Shaping a nanobody against a bacterial ferredoxin domain

A protein surface that mixes hydrophobic side chains with charged and amide groups poses a chemical trade-off: covering the former releases ordered water, while covering the latter costs hydrogen bonds that a binder must replace. The site here, built from helix, strand and loop, was such a surface on the (2Fe-2S) ferredoxin domain-containing protein of a Bacilli bacterium.

Target sequence: MKKTIADLEKIRMEVLKNIDLRNSKEEVRIVVGMGTCGISAGAREVLNALVEEINRRELKNIKVVPTGCVGMCRLEPMFDVYKDGEKVTYVEMTPEKARQVVVEHLVNNRIIEDYTIGKRAKE

Starting nanobody: QVQLQESGGGLVQAGGSLRLSCAASERLSSISVMGWFRQGPGKEREFAAAIIVRYGNTYYADSVKGRFTISRDNDKNTVYLQMNSLKPDDTAVYYCAAVKSSEYTNLRSESYYDYWGQGTQVTVSS

In silico complex, binder last:
Amino acid sequence: MKKTIADLEKIRMEVLKNIDLRNSKEEVRIVVGMGTCGISAGAREVLNALVEEINRRELKNIKVVPTGCVGMCRLEPMFDVYKDGEKVTYVEMTPEKARQVVVEHLVNNRIIEDYTIGKRAKE
Amino acid sequence: QVQLQESGGGLVQAGGSLRLSCAASERLSSISVMGWFRQGPGKEREFAAAIIVRYGNTYYADSVKGRFTISRDNDKNTVYLQMNSLKPDDTAVYYCAAVKSSEYTNLRSESYYDYWGQGTQVTVSS
């Protein structure tokens, strides 16, 4: 059976995806607190914003992972970003702040210090 | 091994409505994300909609946003795609897809989903 032009283009696109593997094994993880306190404080909407922004921008090698109670209800919604061997914890997040973290931290490689637990917890 | 069975396809006039169903062989609580993809004549298969089963978050392609609604019924292990204001361009084979991993990433990508139905034809006549 001869391959169609569409079949050959599918194979070509799959090959191109494999060639673009420079960072395929370097993953970024975003761990979102989705326990009862988090959900009550708006964690579902924060999760939605993270997933939407990552997908809209077609960012690769980023995984968003829900987790249970983190024990710090006052600071929720919270999520941790694991990137480049570092862990950064963002607190009191909103959907808009979460989108800003995707842009600044994940795309522009700039931590938003004002949203981090180190800055917020001292207030 | 999740098995998915689509139903509800058929012929409908432009401007009409249709509801697709996707029955899963397992409880929906064991499935992380379910989605709908479609492949029109001579086109590549493209994303239409997805739902994060546990939290209810929904996602739509721009081409169907506002017209299609994805929903779930945990008691029936079924996900639905309500399609309103149908256009001839919506003519396609619609596929249900699922994944069990609770890591959310490229939900719009076919490669994210591990389990696929056989598809149901939707034909929208002008």

All structures and outcomes below were computed, not measured, and real binding may differ. Each step mutated the baseline, meaning the best design up to that point.

Step 1. Y55H/T58Q, in CDR2, scored far below the starting design. The binder's Tyr55 had rested against target Met34, Arg44, Leu47 and Pro66, whereas its Thr58 only grazed target Asn48. The mutant could not be placed reliably. A smaller, more polar ring may have suited that largely hydrophobic patch poorly, but the two mutations were not separated.

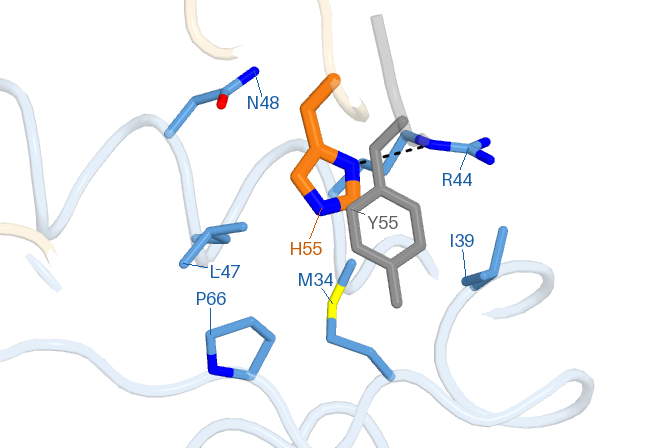
Y55H near target Met34, Arg44, Leu47 and Pro66, with the old side chain gray, the new one orange and target residues blue. Dashes in these pictures mark polar contacts in a single prediction; a bond that most other predictions lack is treated as absent in the text.

Step 2. N57F/S102Y was strongly favored by the calculation and became the baseline. In CDR2, Asn57 had hydrogen-bonded to the backbone of target Arg44; Phe57 gave up that bond and lay against Arg44 and Asn48, plausibly burying more of the helix. In CDR3, Tyr102 merely brushed target Val64, Val65 and Pro66, as the serine had. The binder's Arg108 also gained a hydrogen bond to the backbone of target Asn55.

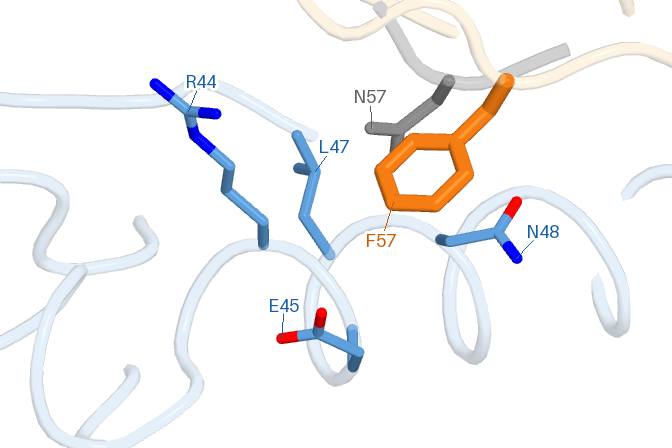
N57F beside target Arg44, Glu45, Leu47 and Asn48.

Step 3. Y59T/T105V was predicted to weaken binding greatly. In CDR2, Tyr59 had hydrogen-bonded to target Asn48 and covered Val51 and Glu52, but the shorter threonine made no lasting contact. In CDR3, Val105 touched target Lys63 but lacked the hydroxyl that had bonded to the target backbone at Ile62. Either loss could have mattered.

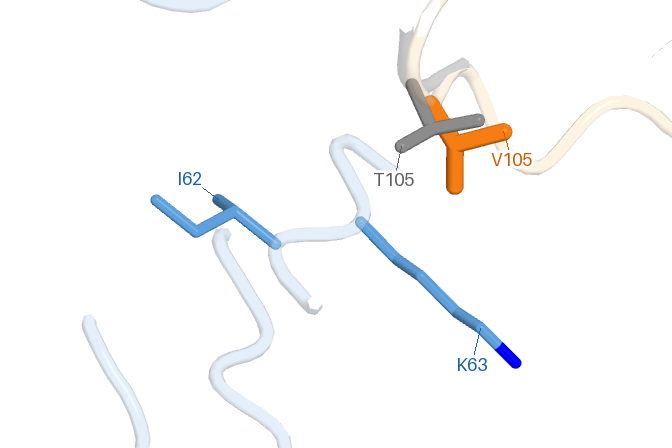
T105V near target Ile62 and Lys63, with the old binder laid onto the new pose.

Step 4. V53L/F57N scored below the baseline. Binder position 53, in CDR2, made no steady contact with either side chain. Restoring Asn57 recovered the hydrogen bond to the backbone of target Arg44 but removed the ring's packing, suggesting that covering this surface was worth more than the bond.

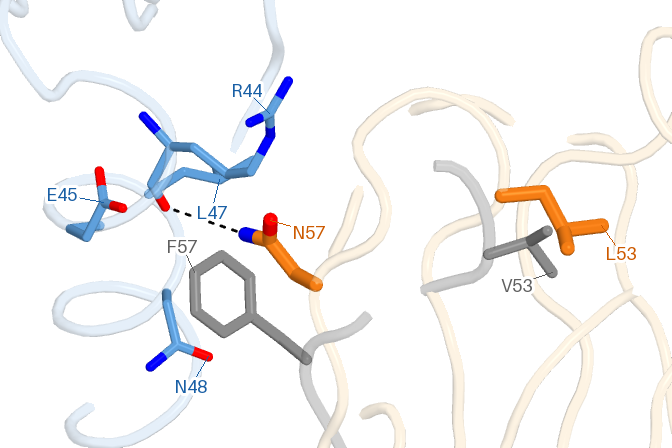
F57N and V53L, with target Arg44, Glu45, Leu47 and Asn48.

Step 5. Y55K/L107F was expected to hurt badly. The binder's Lys55 only skimmed target Arg44, leaving Met34 and Leu47, while Phe107 in CDR3 kept the leucine's contacts with target Val51 and Asn55. The likelier cause was thus the exchange of a broad ring for a flexible, charged chain.

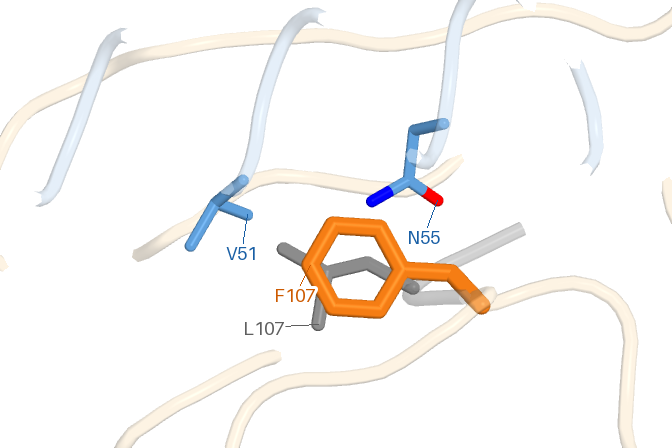
L107F beside target Val51 and Asn55.

Step 6. Y55D/F57D was heavily disfavored, and no dependable complex emerged. Both binder rings that had lain against target Arg44 were gone. Although carboxylates can pair with arginine, short aspartates are costly to desolvate and probably could not replace the packing.

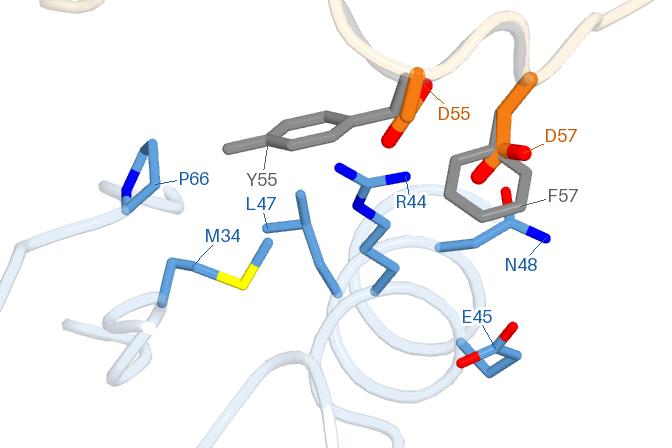
Y55D/F57D laid onto the earlier pose, near target Met34, Arg44, Leu47 and Asn48.

Step 7. V53L/R54E scored about level with the baseline and was not kept. Neither CDR2 position held a steady target contact before or after, which may explain why even a charge reversal was tolerated. The result also pointed to F57N as the costly mutation in step 4.

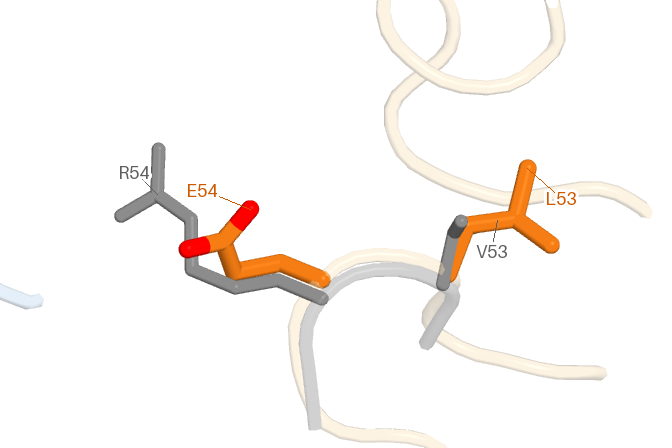
V53L/R54E, with no target residue close enough to be drawn.

Step 8. Y55G/Y102R fell far below the baseline. Glycine left the binder no side chain to set against target Met34, Arg44 and Leu47, and may also have loosened CDR2. Its Arg102 stayed at the fringe of the target strand, like the tyrosine before it.

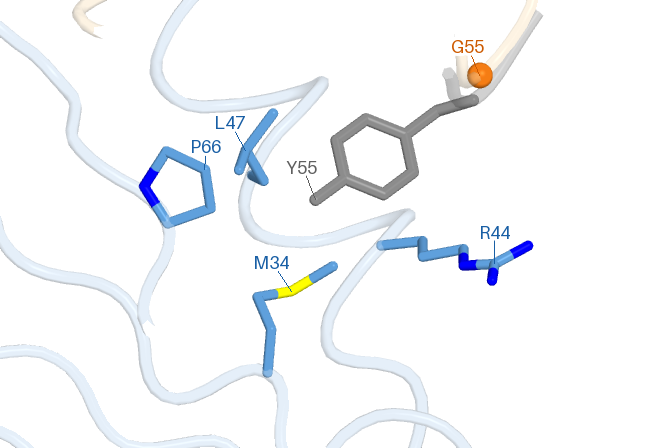
Y55G near target Met34, Arg44, Leu47 and Pro66.

Step 9. For Y55V/F57R, the calculation predicted much weaker binding and gave no trustworthy placement. The binder's Val55 was hydrophobic but perhaps too short to span target Met34 and Leu47. Its Arg57 would also have put a positive charge where phenylalanine had met target Arg44.

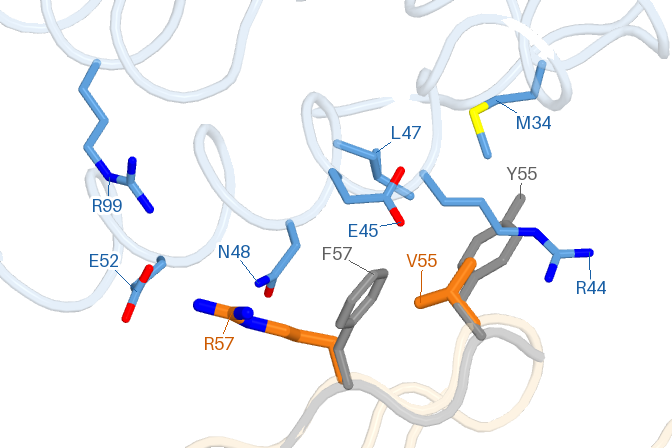
Y55V/F57R laid onto the earlier pose, near target Met34, Arg44, Leu47 and Asn48.

Step 10. Y55W/Y102R left predicted binding essentially unchanged, and the baseline stood. The binder's Trp55 preserved contact with target Met34, Arg44 and Leu47 and reached Pro66, while its Arg102 remained peripheral. This design differed from that of step 8 only at position 55, isolating the large advantage of tryptophan over glycine there.

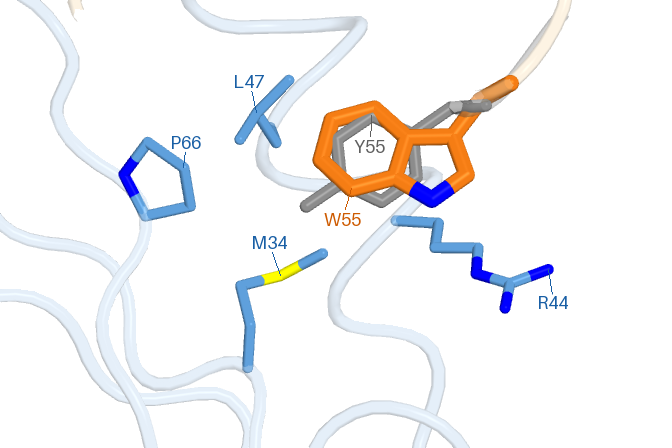
Y55W beside target Met34, Arg44, Leu47 and Pro66.

Step 11. Y102F/N106L was predicted to strengthen binding, and both CDR3 mutations were carried forward. The binder's Asn106 had made only glancing contact, but Leu106 nestled against target Ile54, Asn55, Glu58, Leu59 and Lys60, where the helix runs into a loop. Even charged residues offer methylene groups for a leucine to cover. With Phe102 still at the fringe, this packing probably drove the gain, despite lost hydrogen bonds from binder Thr105 and Arg108 to the target backbone.

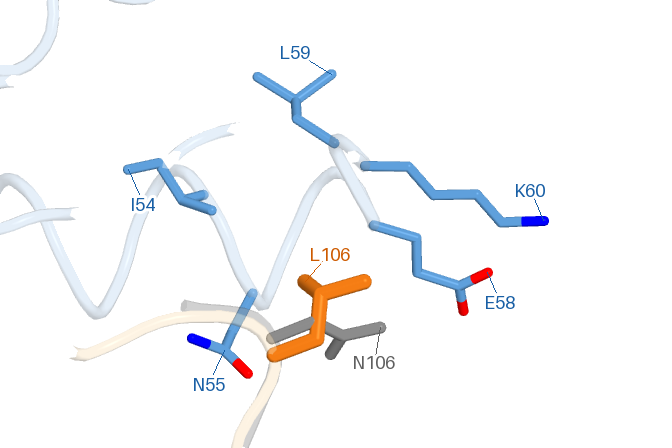
N106L among target Ile54, Asn55, Glu58, Leu59 and Lys60.

Step 12. I52V/Y104E scored far below the new baseline and could not be positioned with confidence. In CDR3, Tyr104 had covered target Leu47, Val51, Val64 and Pro66 and formed a backbone-to-backbone hydrogen bond with Val64. Ile52, in CDR2, had scarcely reached target Val51, so placing a charge on this hydrophobic patch seemed the greater liability.

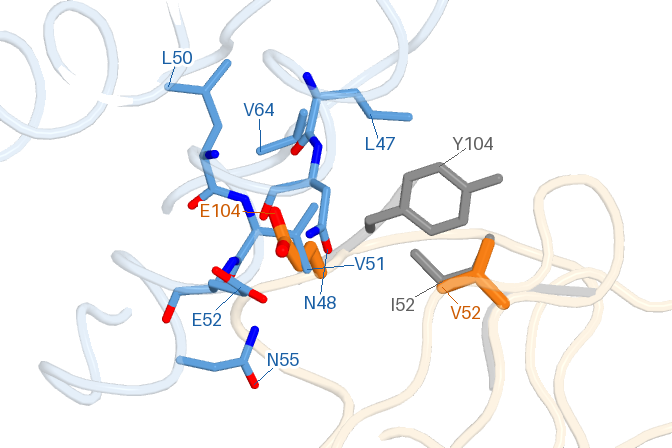
Y104E and I52V laid onto the earlier pose, near target Leu47, Val51 and Val64.

Step 13. Y55T/Y104T was sharply disfavored. The two binder tyrosines had both contacted target Leu47, one from each loop, and small threonines presumably could not cover the same area. No reliable arrangement was found in which to inspect new contacts.

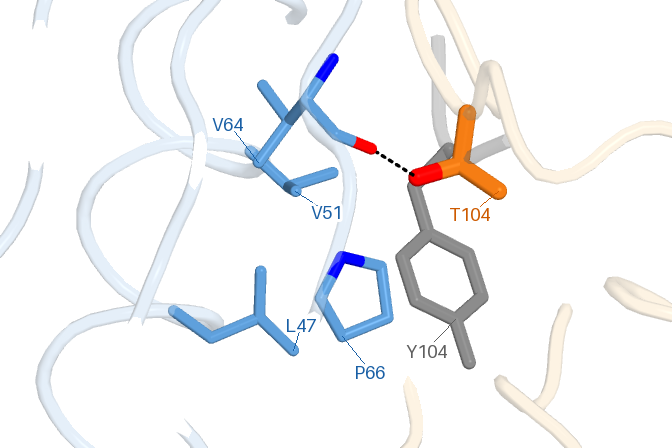
Y104T near target Leu47, Val51, Val64 and Pro66.

Step 14. Y104E/T105V was expected to hurt severely. The binder's Glu104 left the hydrophobic patch for target Lys63 and the backbone of Asn61, and the pairing with Val64 disappeared. Its Val105 shifted onto target Val51, its Glu103 lost a salt bridge to target Arg29, and its Leu106 slipped off target Ile54 and Asn55. The disturbance thus extended along CDR3, possibly because the glutamate sought polar surroundings.

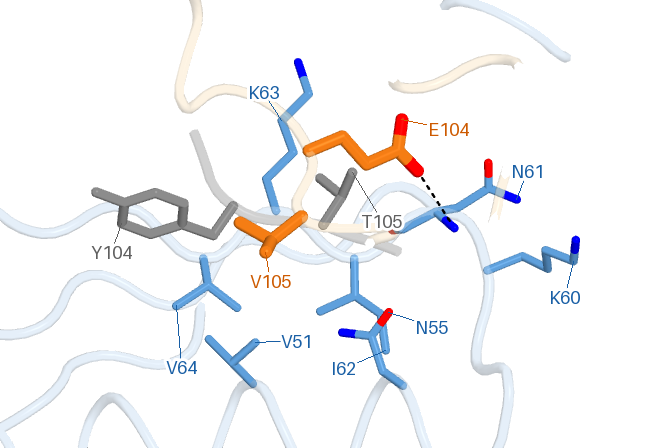
Y104E/T105V near target Val51, Asn61, Lys63 and Val64, with the old binder laid onto the new pose.

Step 15. With Y104W/R108D, predicted binding weakened greatly and the placement became uncertain. Tryptophan may have been too bulky for the tyrosine's seat between target helix and strand. Alternatively, reversing the charge of binder Arg108, whose backbone had bonded to target Asn55, may have unsettled CDR3.

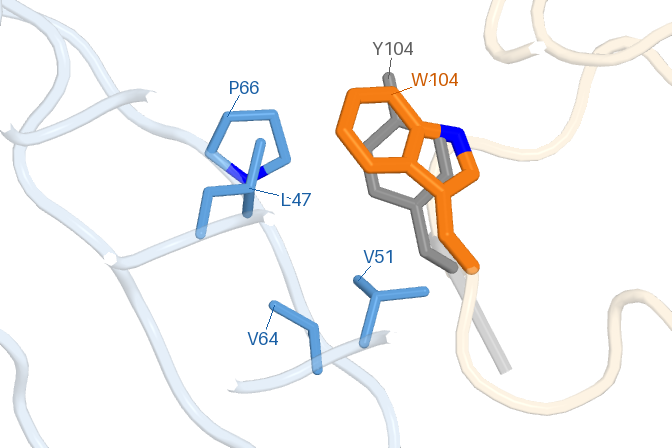
Y104W laid onto the earlier pose, near target Leu47, Val51, Val64 and Pro66.

Step 16. F102P/L106N was disfavored by the calculation. The binder's Asn106 only brushed target Asn55 and Leu59, and although its Thr105 regained the bond to the backbone of target Ile62, this did not make up the difference. That agreed with step 11, though proline at the peripheral position 102 could also have strained the loop.

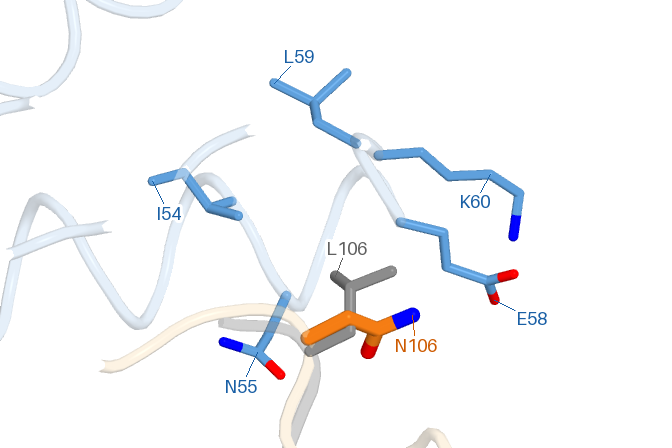
L106N among target Ile54, Asn55, Glu58, Leu59 and Lys60.

Step 17. Y55F/T105H scored far below the baseline, without a credible complex. Phenylalanine kept the ring at binder position 55 but lacked the hydroxyl, while histidine added bulk where Thr105 had sat by target Asn55 and Lys63. Crowding was plausible, but a role for the tyrosine hydroxyl could not be excluded.

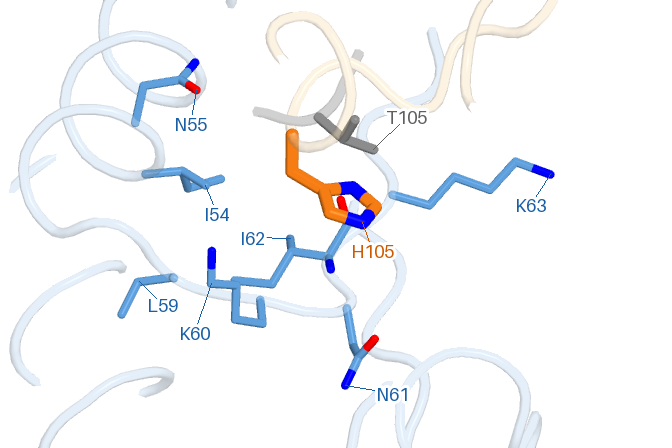
T105H near target Asn55, Ile62 and Lys63.

Step 18. L106M/R108F was predicted to weaken binding. The binder's Met106 touched the same target residues as leucine. Its Phe108 leaned on target Asn55 in place of a backbone hydrogen bond, and its Leu107 stopped packing there, while Thr105 regained its bond to target Ile62. These exchanges did not clearly explain the decline.

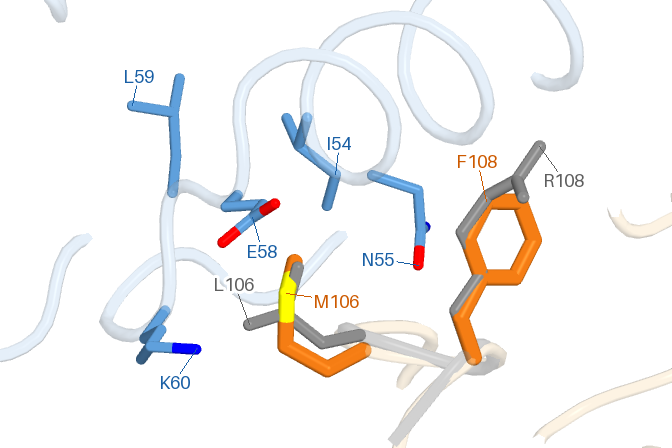
L106M/R108F beside target Ile54, Asn55, Glu58, Leu59 and Lys60.

The best design overall came from step 11. It carried N57F/S102F/N106L relative to the starting nanobody, scored far above it, and had a confidently predicted interface.

Final nanobody: QVQLQESGGGLVQAGGSLRLSCAASERLSSISVMGWFRQGPGKEREFAAAIIVRYGFTYYADSVKGRFTISRDNDKNTVYLQMNSLKPDDTAVYYCAAVKSFEYTLLRSESYYDYWGQGTQVTVSS

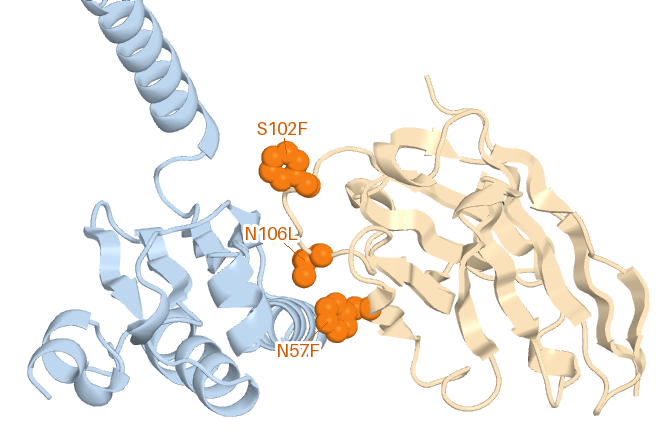
The final complex, with the target pale blue, the binder pale orange and side chains that differ from the start as orange spheres.

For this target, the predictions favored aromatic side chains in CDR2: tyrosine or tryptophan at 55 over target Met34, Arg44 and Leu47, phenylalanine at 57 against target Arg44 and Asn48, and tyrosine at 59 bonding to Asn48. In CDR3, they favored Tyr104 on the hydrophobic patch between helix and strand, and Leu106 at the helix end. Around these, binder Glu103 formed salt bridges with target Arg29 and Lys63, and the backbones of binder Thr105, Leu107 and Arg108 bonded to target Asn55.

Binder positions 53, 54 and 102 made little contact and appeared more tolerant. The calculation disfavored designs with small or charged residues at 55, polar ones at 57 or 106, or any tested replacement at 59, 104, 105, 107 or 108, although paired mutations left individual blame uncertain. Overall, it favored covering more nonpolar surface while retaining the central rings, even at the cost of an occasional hydrogen bond.